# Supplementary Note: Mutations in a Nanobody Against a Bacterial GIY-YIG Nuclease Family Protein

Target, a bacterial GIY-YIG nuclease family protein (possibly one domain of it): MRRDRRSLIREFKETPRPAGVYRVHNTKNDRSLVGSSANLPGILNRHRFALENGSHLDKQLQADWNRHGAKAFEFEVLDELDLHDDPGFDPTDDLGVLRRMWTEKLVASGARLYKESFRGL

Starting binder, a nanobody of 120 residues: QVQLQESGGGLVQAGGSLRLSCAASGSIGRVLSTDWDRQAPGKQRELVATIFGNGRTLYADSVKGRFTISRDNAKNTVYLQMNSLKPEDTAVYYCNARVYYRGRGTSNYWGQGTQVTVSS

Predicted starting complex, target first:
Amino acid sequence: MRRDRRSLIREFKETPRPAGVYRVHNTKNDRSLVGSSANLPGILNRHRFALENGSHLDKQLQADWNRHGAKAFEFEVLDELDLHDDPGFDPTDDLGVLRRMWTEKLVASGARLYKESFRGL
Amino acid sequence: QVQLQESGGGLVQAGGSLRLSCAASGSIGRVLSTDWDRQAPGKQRELVATIFGNGRTLYADSVKGRFTISRDNAKNTVYLQMNSLKPEDTAVYYCNARVYYRGRGTSNYWGQGTQVTVSS
């Protein structure tokens, strides 16, 4: 029997915002802020808004933004966590695991990260 | 659980090439990353390369431009193509898979290691 579930195995397009790991990358000094969020578009917008208003929590990132300007920075998603179709699923622990792994691997490969990348790790 | 089998090590002269394989089998959850690490005698284990579940890769500075990590999902196998080998690449190479299991967190699985010896 052909399972209508090949259609069900079809990648479920997330209706809520994508969750995962992101970075704010300074292209002038190749330094990045890495974090995770259950709402990737939301967190990236909050970072941009804070930088534009001079209120970012990472003082060095704010200083670099002020010095080099917004065009020096790239906002990107590094990885997405599949939230699955379990409505009781809380992704907080899984996002923490994914963020810790990405941060650890980036540092091991020689990447330079802003201090707030390590907050809560 | 997951079993990892490395292969492809051996003796090679400096400047030569080898291709390592890490074949995975068993009850595989979501693979977050697969690494190649290496450990030379008397040295600490070091990361060589990583391939993430989404296909992104990272390399240690000492191997960039010479080594390439890749994955064949149909074979559940991760490869390390090692070109322009140097005597300082001599080590036991281990693959490590970090696998996520919903509700239980992550587990790390290691292969037994494969010896790579680069003669001058």

Both chains are numbered sequentially as shown, not by an antibody scheme.

## The target surface

GIY-YIG domains are best known as DNA-cutting enzymes. The site considered here combines a helical face, running from Asp94 to Ser109, with the strand residues Leu78 and Asp79 and a loop from Leu81 to Phe89. Its middle is largely hydrophobic (Val97, Leu98, Met101, Trp102), while Asp86, Asp94, Glu104 and Lys105 supply charge.

In the starting model, the binder's CDR1 and CDR2 cover the helical face, and its CDR3 reaches Asp94 and His84. All structures here are computed, and every reported effect rests on how a structure prediction model scores the interface, not on a measurement. Each candidate modifies the incumbent, the best design so far.

## CDR2 position 56 and CDR1 position 33

The first candidate carries R56G in CDR2. With R56G, the binder is predicted to hold the target much less firmly, and the starting design remains the incumbent. Arg56 forms a salt bridge with the target's Glu76, hydrogen-bonds to the backbone of Val77 and Leu78, and lies against Leu78 and Trp102. The model finds no reliable placement for the variant. Glycine has no side chain to replace any of these contacts, which probably matters.

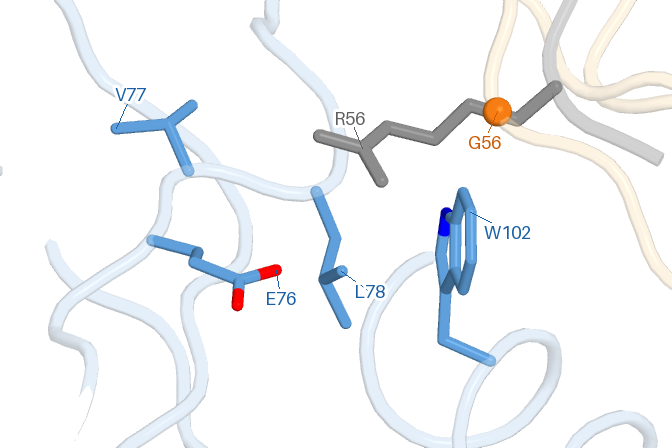
R56G in close-up, with the old side chain in gray, the new one in orange and the target's Glu76, Val77, Leu78 and Trp102 in blue. Each close-up shows one of several predicted models, with close polar atoms joined by dashes; the text counts only contacts that most of the models share.

The next candidate is S33E, in CDR1. Binding is evaluated for S33E, which is predicted to hurt binding badly, so it is not kept. Ser33 rests on the target's Met101. With glutamate, the modelled complex again has no dependable arrangement. A larger, charged side chain is presumably a poor partner for methionine.

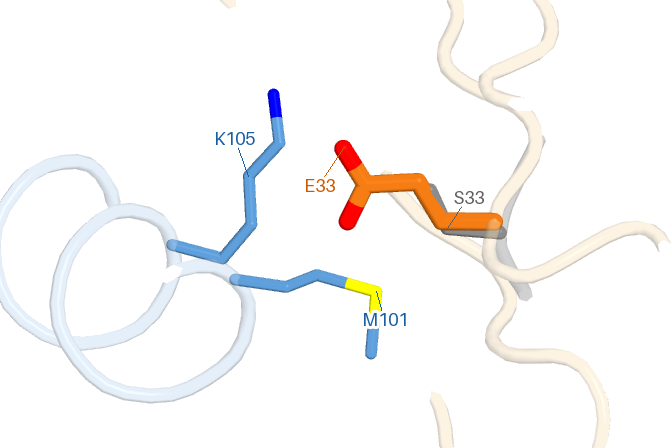
S33E beside the target's Met101 and Lys105.

## CDR3 facing Asp94

Y100L changes the CDR3 residue next to the target's Asp94. In terms of binding the target, Y100L presumably makes the binder far superior to the incumbent, by prediction, and it is carried forward. Tyr100 hydrogen-bonds to Asp94 and packs against it; Leu100 keeps only the packing. Elsewhere, the binder's Arg102 gains a salt bridge with Asp86, and the backbone of its Gly103 a hydrogen bond to Asp94. These new polar contacts may repay the lost one.

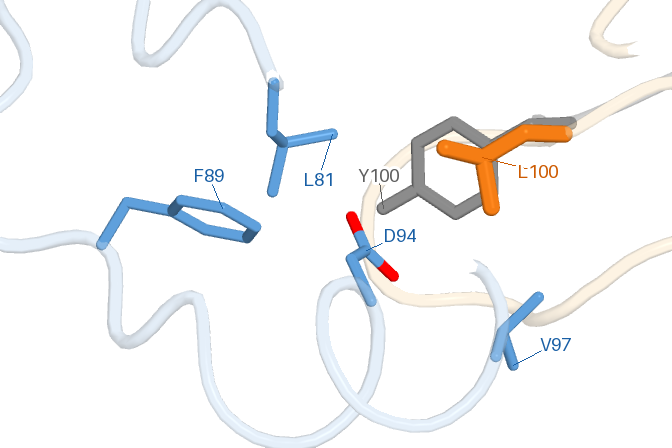
Y100L near the target's Leu81, Phe89, Asp94 and Val97.

The following candidate combines D35Y in CDR1 with R98Y and L100N in CDR3. Predicted binding verdict for D35Y, R98Y and L100N in the binder: much worsened; the incumbent stands. Asp35 had paired with the target's Lys105, and Arg98 with Glu104. Tyr35 still packs on Lys105 and Tyr98 on Val97 and Met101, but neither makes a salt bridge. Asn100 gains a hydrogen bond to Asp94. Losing two charge pairs is a likely cost, though the three mutations cannot be separated.

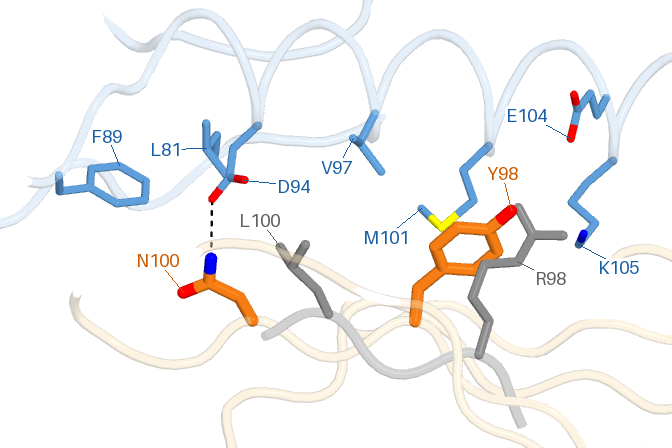
R98Y and L100N among the target's Leu81, Phe89, Asp94, Val97, Met101, Glu104 and Lys105.

## The CDR2 loop beside Trp102

G53S sits in the CDR2 loop. With G53S in place, predicted binding stays level, and the incumbent is retained. Gly53 has no lasting contact with the target, and Ser53 makes only a marginal one with Asp79. So small a change in contact fits the flat result.

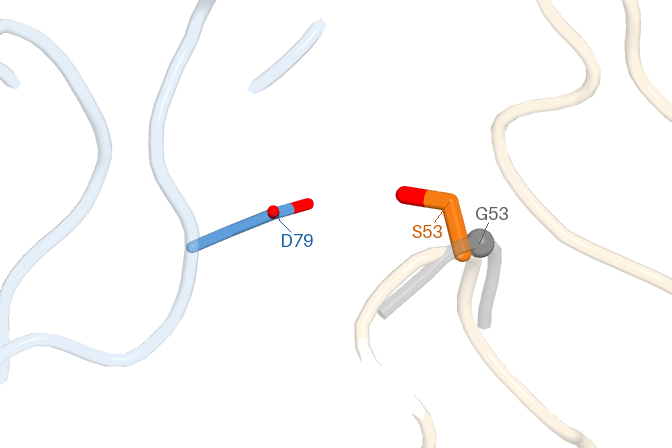
G53S near the target's Asp79.

Next, R56I in CDR2 is paired with T106S in CDR3. Engineered into the incumbent, the R56I and T106S mutations are expected to tighten binding to the target, and both are carried forward. Ile56 gives up all of Arg56's polar contacts and its packing on Leu78, but stays against the target's Trp102. Ser106 has a weaker hold on Val97 than Thr106 had, while Leu100 now reaches that valine. Isoleucine's hydrophobic match to tryptophan may help; the pair leaves each share unknown.

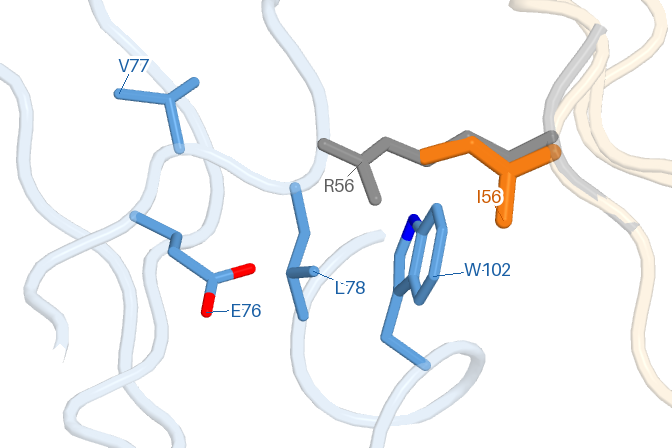
R56I beside the target's Glu76, Val77, Leu78 and Trp102.

## Leucines 32 and 100 and their surroundings

This candidate joins L32F in CDR1 to L100T and G105A in CDR3. With L32F, L100T and G105A, the binder is predicted to hold the target much less firmly, and none is kept. Phe32 retains the target's Leu98 and Met101 and adds Trp102. Thr100 shifts from Asp94 and Val97 to Met101, and Ala105 loses the slight contacts of Gly105. The binder's Arg102 also loses its salt bridge with Asp86. Threonine, shorter and more polar than leucine, may cover Val97 poorly, but the contributions remain mixed.

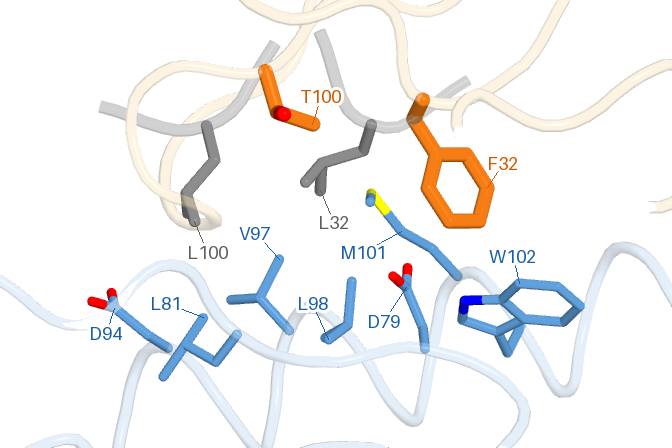
L32F and L100T among the target's Asp79, Leu81, Asp94, Val97, Leu98, Met101 and Trp102.

I56S in CDR2 and L100F in CDR3 come together next. Binding is evaluated for I56S with L100F, which is predicted to hurt binding severely; the incumbent is unchanged. Ser56 still touches the target's Trp102, and Phe100 still packs on Asp94 but no longer on Val97. Serine is smaller and more polar than isoleucine, so its contact with tryptophan is probably poorer. Which mutation costs more is unresolved.

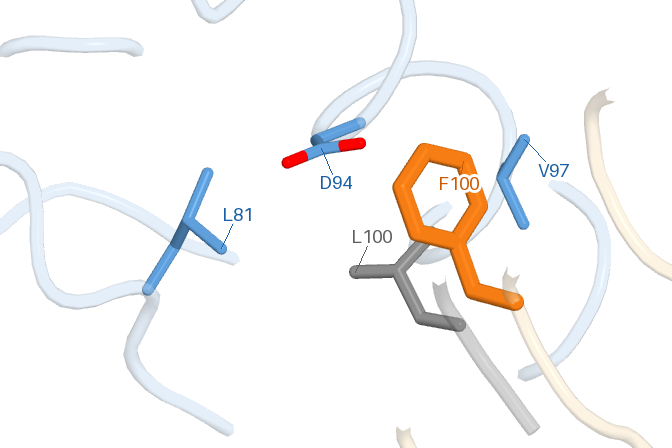
L100F near the target's Leu81, Asp94 and Val97.

## The Lys105 side and the CDR flanks

L58E replaces a CDR2 residue near the end of the target's helical face. In terms of binding the target, L58E presumably makes the binder far inferior to the incumbent, by prediction, and it is dropped. Leu58 packs on the target's Lys105, Leu106 and Ser109. Glu58 exchanges all of that for a salt bridge with the target's Arg100, and the binder's Leu32 loses Met101. One new charge pair probably does not repay the lost hydrophobic packing.

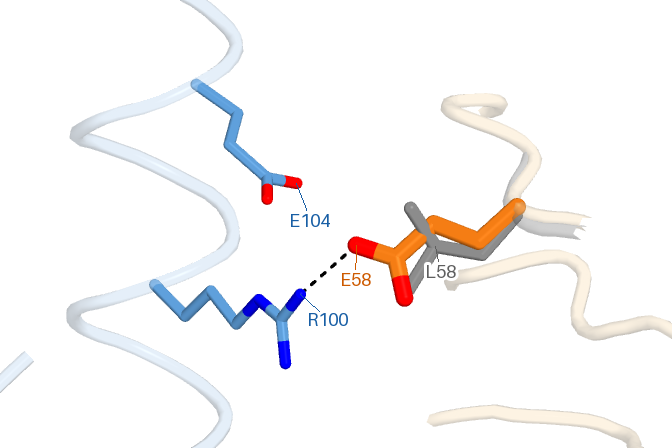
L58E near the target's Arg100 and Glu104, with the old binder laid onto the new pose.

The next candidate has Y59M in CDR2 plus R98L and R104I in CDR3. Predicted binding verdict for Y59M, R98L and R104I in the binder: worsened, so the incumbent stays. Met59 grazes the target's Ser109 much as Tyr59 did. Leu98 keeps Met101 but cannot pair with Glu104 as Arg98 does, and Ile104 gives up a faint contact with Asp94. The missing charge pair is a plausible cause, though not an isolated one.

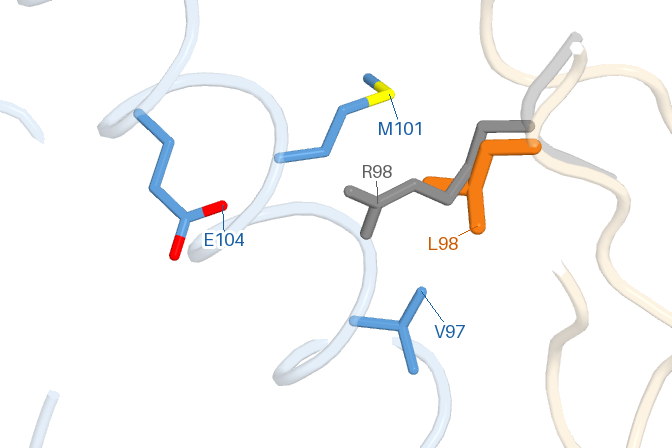
R98L beside the target's Val97, Met101 and Glu104.

D35Q in CDR1 is then combined with N54D and Y59T in CDR2. With D35Q, N54D and Y59T in place, predicted binding falls sharply, and the mutations are discarded. Gln35 has no steady contact, whereas Asp35 pairs with the target's Lys105. Asp54 takes up a salt bridge with that lysine but loses Asn54's hydrogen bond to the backbone of Leu78. Thr59 makes no lasting contact, and the binder's Leu32 comes away from Leu98 and Met101. Neutral glutamine cannot replace aspartate's charge, which may contribute.

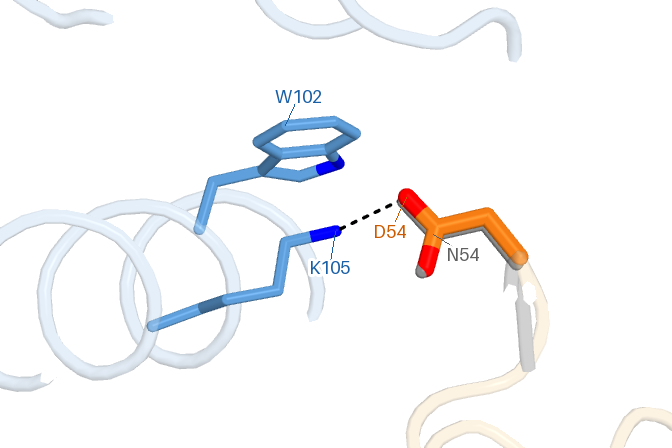
N54D near the target's Trp102 and Lys105, with the old binder laid onto the new pose.

## CDR1 against Met101, and the reach of CDR3

R30S and S33A in CDR1 are tested with T57I in CDR2. Engineered into the incumbent, the R30S, S33A and T57I mutations are predicted to tighten binding to the target, and all three are carried forward. Ser30 abandons Arg30's salt bridge with the target's Asp79 and its hydrogen bond to the backbone of Glu80. Ala33 packs on Met101 as well as Lys105, where Ser33 had held only the lysine. Residue 57 has no steady contact before or after. The binder's Asn54 gains a hydrogen bond to Asp79. Alanine's nonpolar side chain probably suits methionine, but the credit is shared.

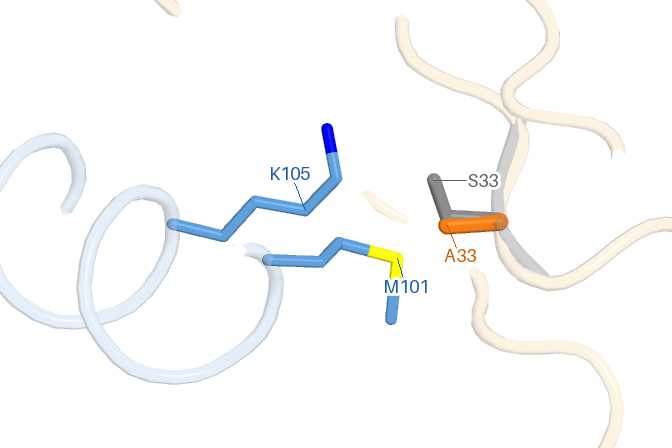
S33A beside the target's Met101 and Lys105.

This candidate carries F52Y in CDR2 with R102Y and S106R in CDR3. With F52Y, R102Y and S106R, the binder is predicted to hold the target much less firmly, and the incumbent stands. The whole pose changes. Tyr52 leaves the target's Met101, Trp102 and Lys105 for Asp90 and Pro91, while Tyr102 moves onto those three vacated residues. Arg106 forms salt bridges with Asp86 and Asp94. These contacts look plentiful, and they do not by themselves explain the poor result.

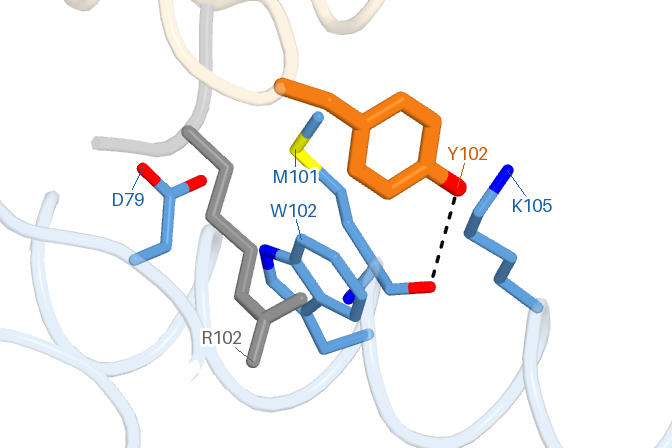
R102Y near the target's Asp79, Met101, Trp102 and Lys105, with the old binder laid onto the new pose.

## Small residues around the core

T50Q lies in CDR2. Binding is evaluated for T50Q, which is predicted to hurt binding strongly, and Thr50 is retained. Thr50 packs on the target's Lys105. With glutamine, the model settles on no trustworthy pose, so the new contacts cannot be read. The longer side chain may simply be too large here.

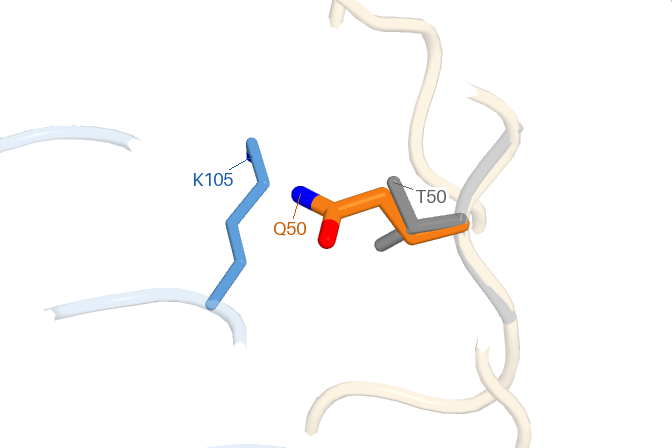
T50Q near the target's Lys105, with the variant laid onto the earlier design's pose.

A33G in CDR1, T50A in CDR2 and G103S in CDR3 form the next candidate. In terms of binding the target, A33G, T50A and G103S presumably make the binder far inferior to the incumbent, by prediction, and are not kept. Gly33 only skims the target's Met101, and Ala50 no longer holds Lys105. Ser103 loses the backbone hydrogen bond to Asp94. Trimming residues 33 and 50 probably leaves too little contact, but the three effects are entangled.

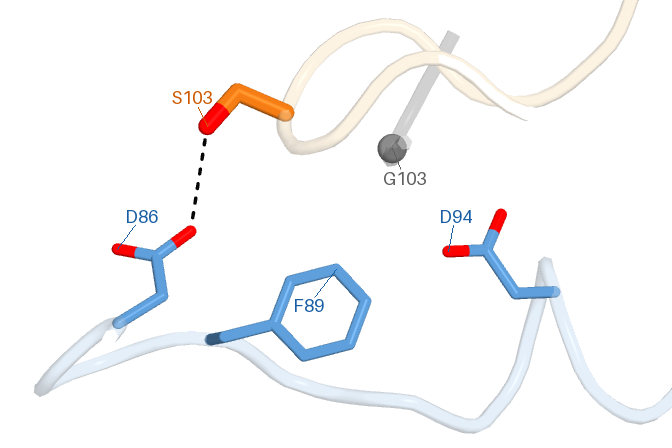
G103S near the target's Asp86, Phe89 and Asp94.

## CDR1 position 32 and its neighbors

L32F now appears alone. Predicted binding verdict for L32F in the binder: much worsened, so Leu32 stays. Phe32 touches the target's Leu98, Met101, Trp102 and Lys105, more than Leu32 does. Yet the binder's Ala33 loses Met101 and Lys105, and its Phe52 loses Met101. The bulkier ring probably displaces these neighbors.

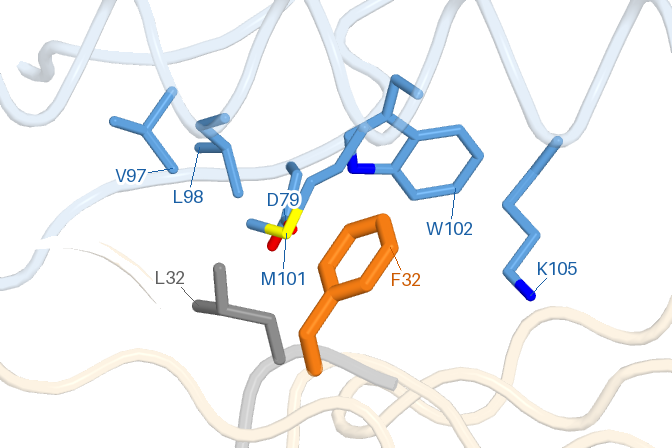
L32F among the target's Asp79, Val97, Leu98, Met101, Trp102 and Lys105.

L32W in CDR1, F52W in CDR2 and R102K in CDR3 are combined. With L32W, F52W and R102K in place, predicted binding falls steeply, and the incumbent is unchanged. Trp32 finds no steady contact, while Trp52 keeps the target's Met101, Trp102 and Lys105. Lys102 holds Phe89 but loses His84 and the salt bridge with Asp86. Tryptophan may be too large for position 32, though the other mutations could also contribute.

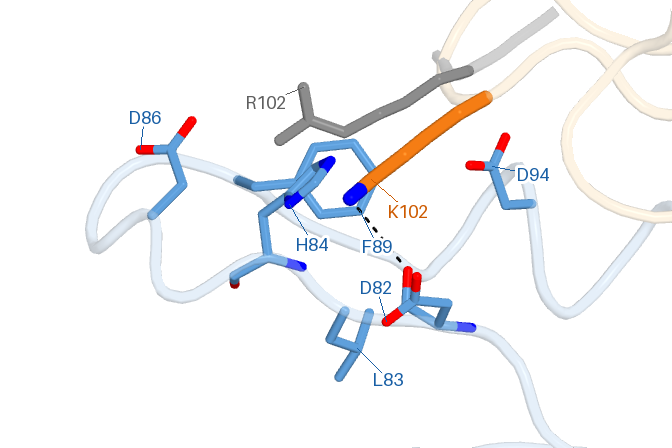
R102K among the target's Asp82, Leu83, His84, Asp86, Phe89 and Asp94.

## The final design

The best design overall is the incumbent carrying R30S, S33A, R56I, T57I, Y100L and T106S. It is predicted to bind far better than the starting design, with a confidently modelled interface.

Final binder: QVQLQESGGGLVQAGGSLRLSCAASGSIGSVLATDWDRQAPGKQRELVATIFGNGIILYADSVKGRFTISRDNAKNTVYLQMNSLKPEDTAVYYCNARVLYRGRGSSNYWGQGTQVTVSS

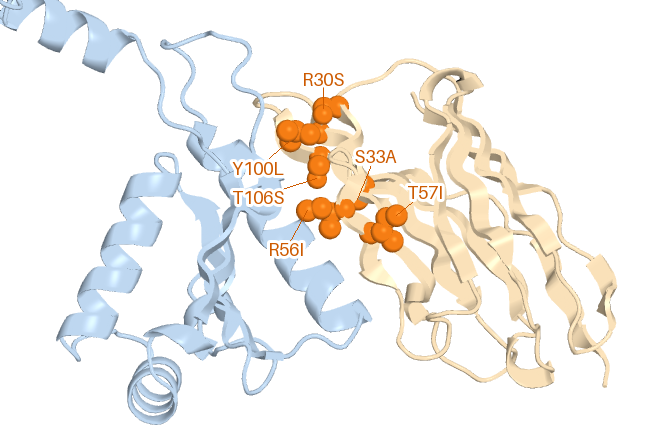
The whole final complex, with the target in pale blue, the binder in pale orange and the side chains that differ from the start as orange spheres.

## What this target wants from a binder

The predictions favor a compact hydrophobic center. Leucine suits position 32, where phenylalanine alone is costly. Position 33 favors a small nonpolar residue such as alanine; glutamate fails there alone, and glycine fails in company. Phe52 covers Met101, Trp102 and Lys105, and its replacements do poorly only within combinations. Isoleucine at 56 appears in a favored pair, whereas glycine alone is harmful. Leu58 should stay hydrophobic, and Thr50 should not become glutamine.

Around that center, charges should match. Asp35 faces Lys105, Arg98 faces Glu104 and Arg102 faces Asp86; every candidate that removes one of these pairings is predicted to be worse, though always alongside other changes. In CDR3, leucine at 100 is clearly favored over tyrosine, while asparagine, threonine and phenylalanine appear only in losing combinations. Gly103 contributes a backbone hydrogen bond to Asp94.

The predictions advise against bulk at position 32, acid at 33 or 58, and judging a mutation by its number of contacts alone. Polar contacts at the rim, such as those of Arg30 and Arg56, seem dispensable when the accompanying changes suit the surface.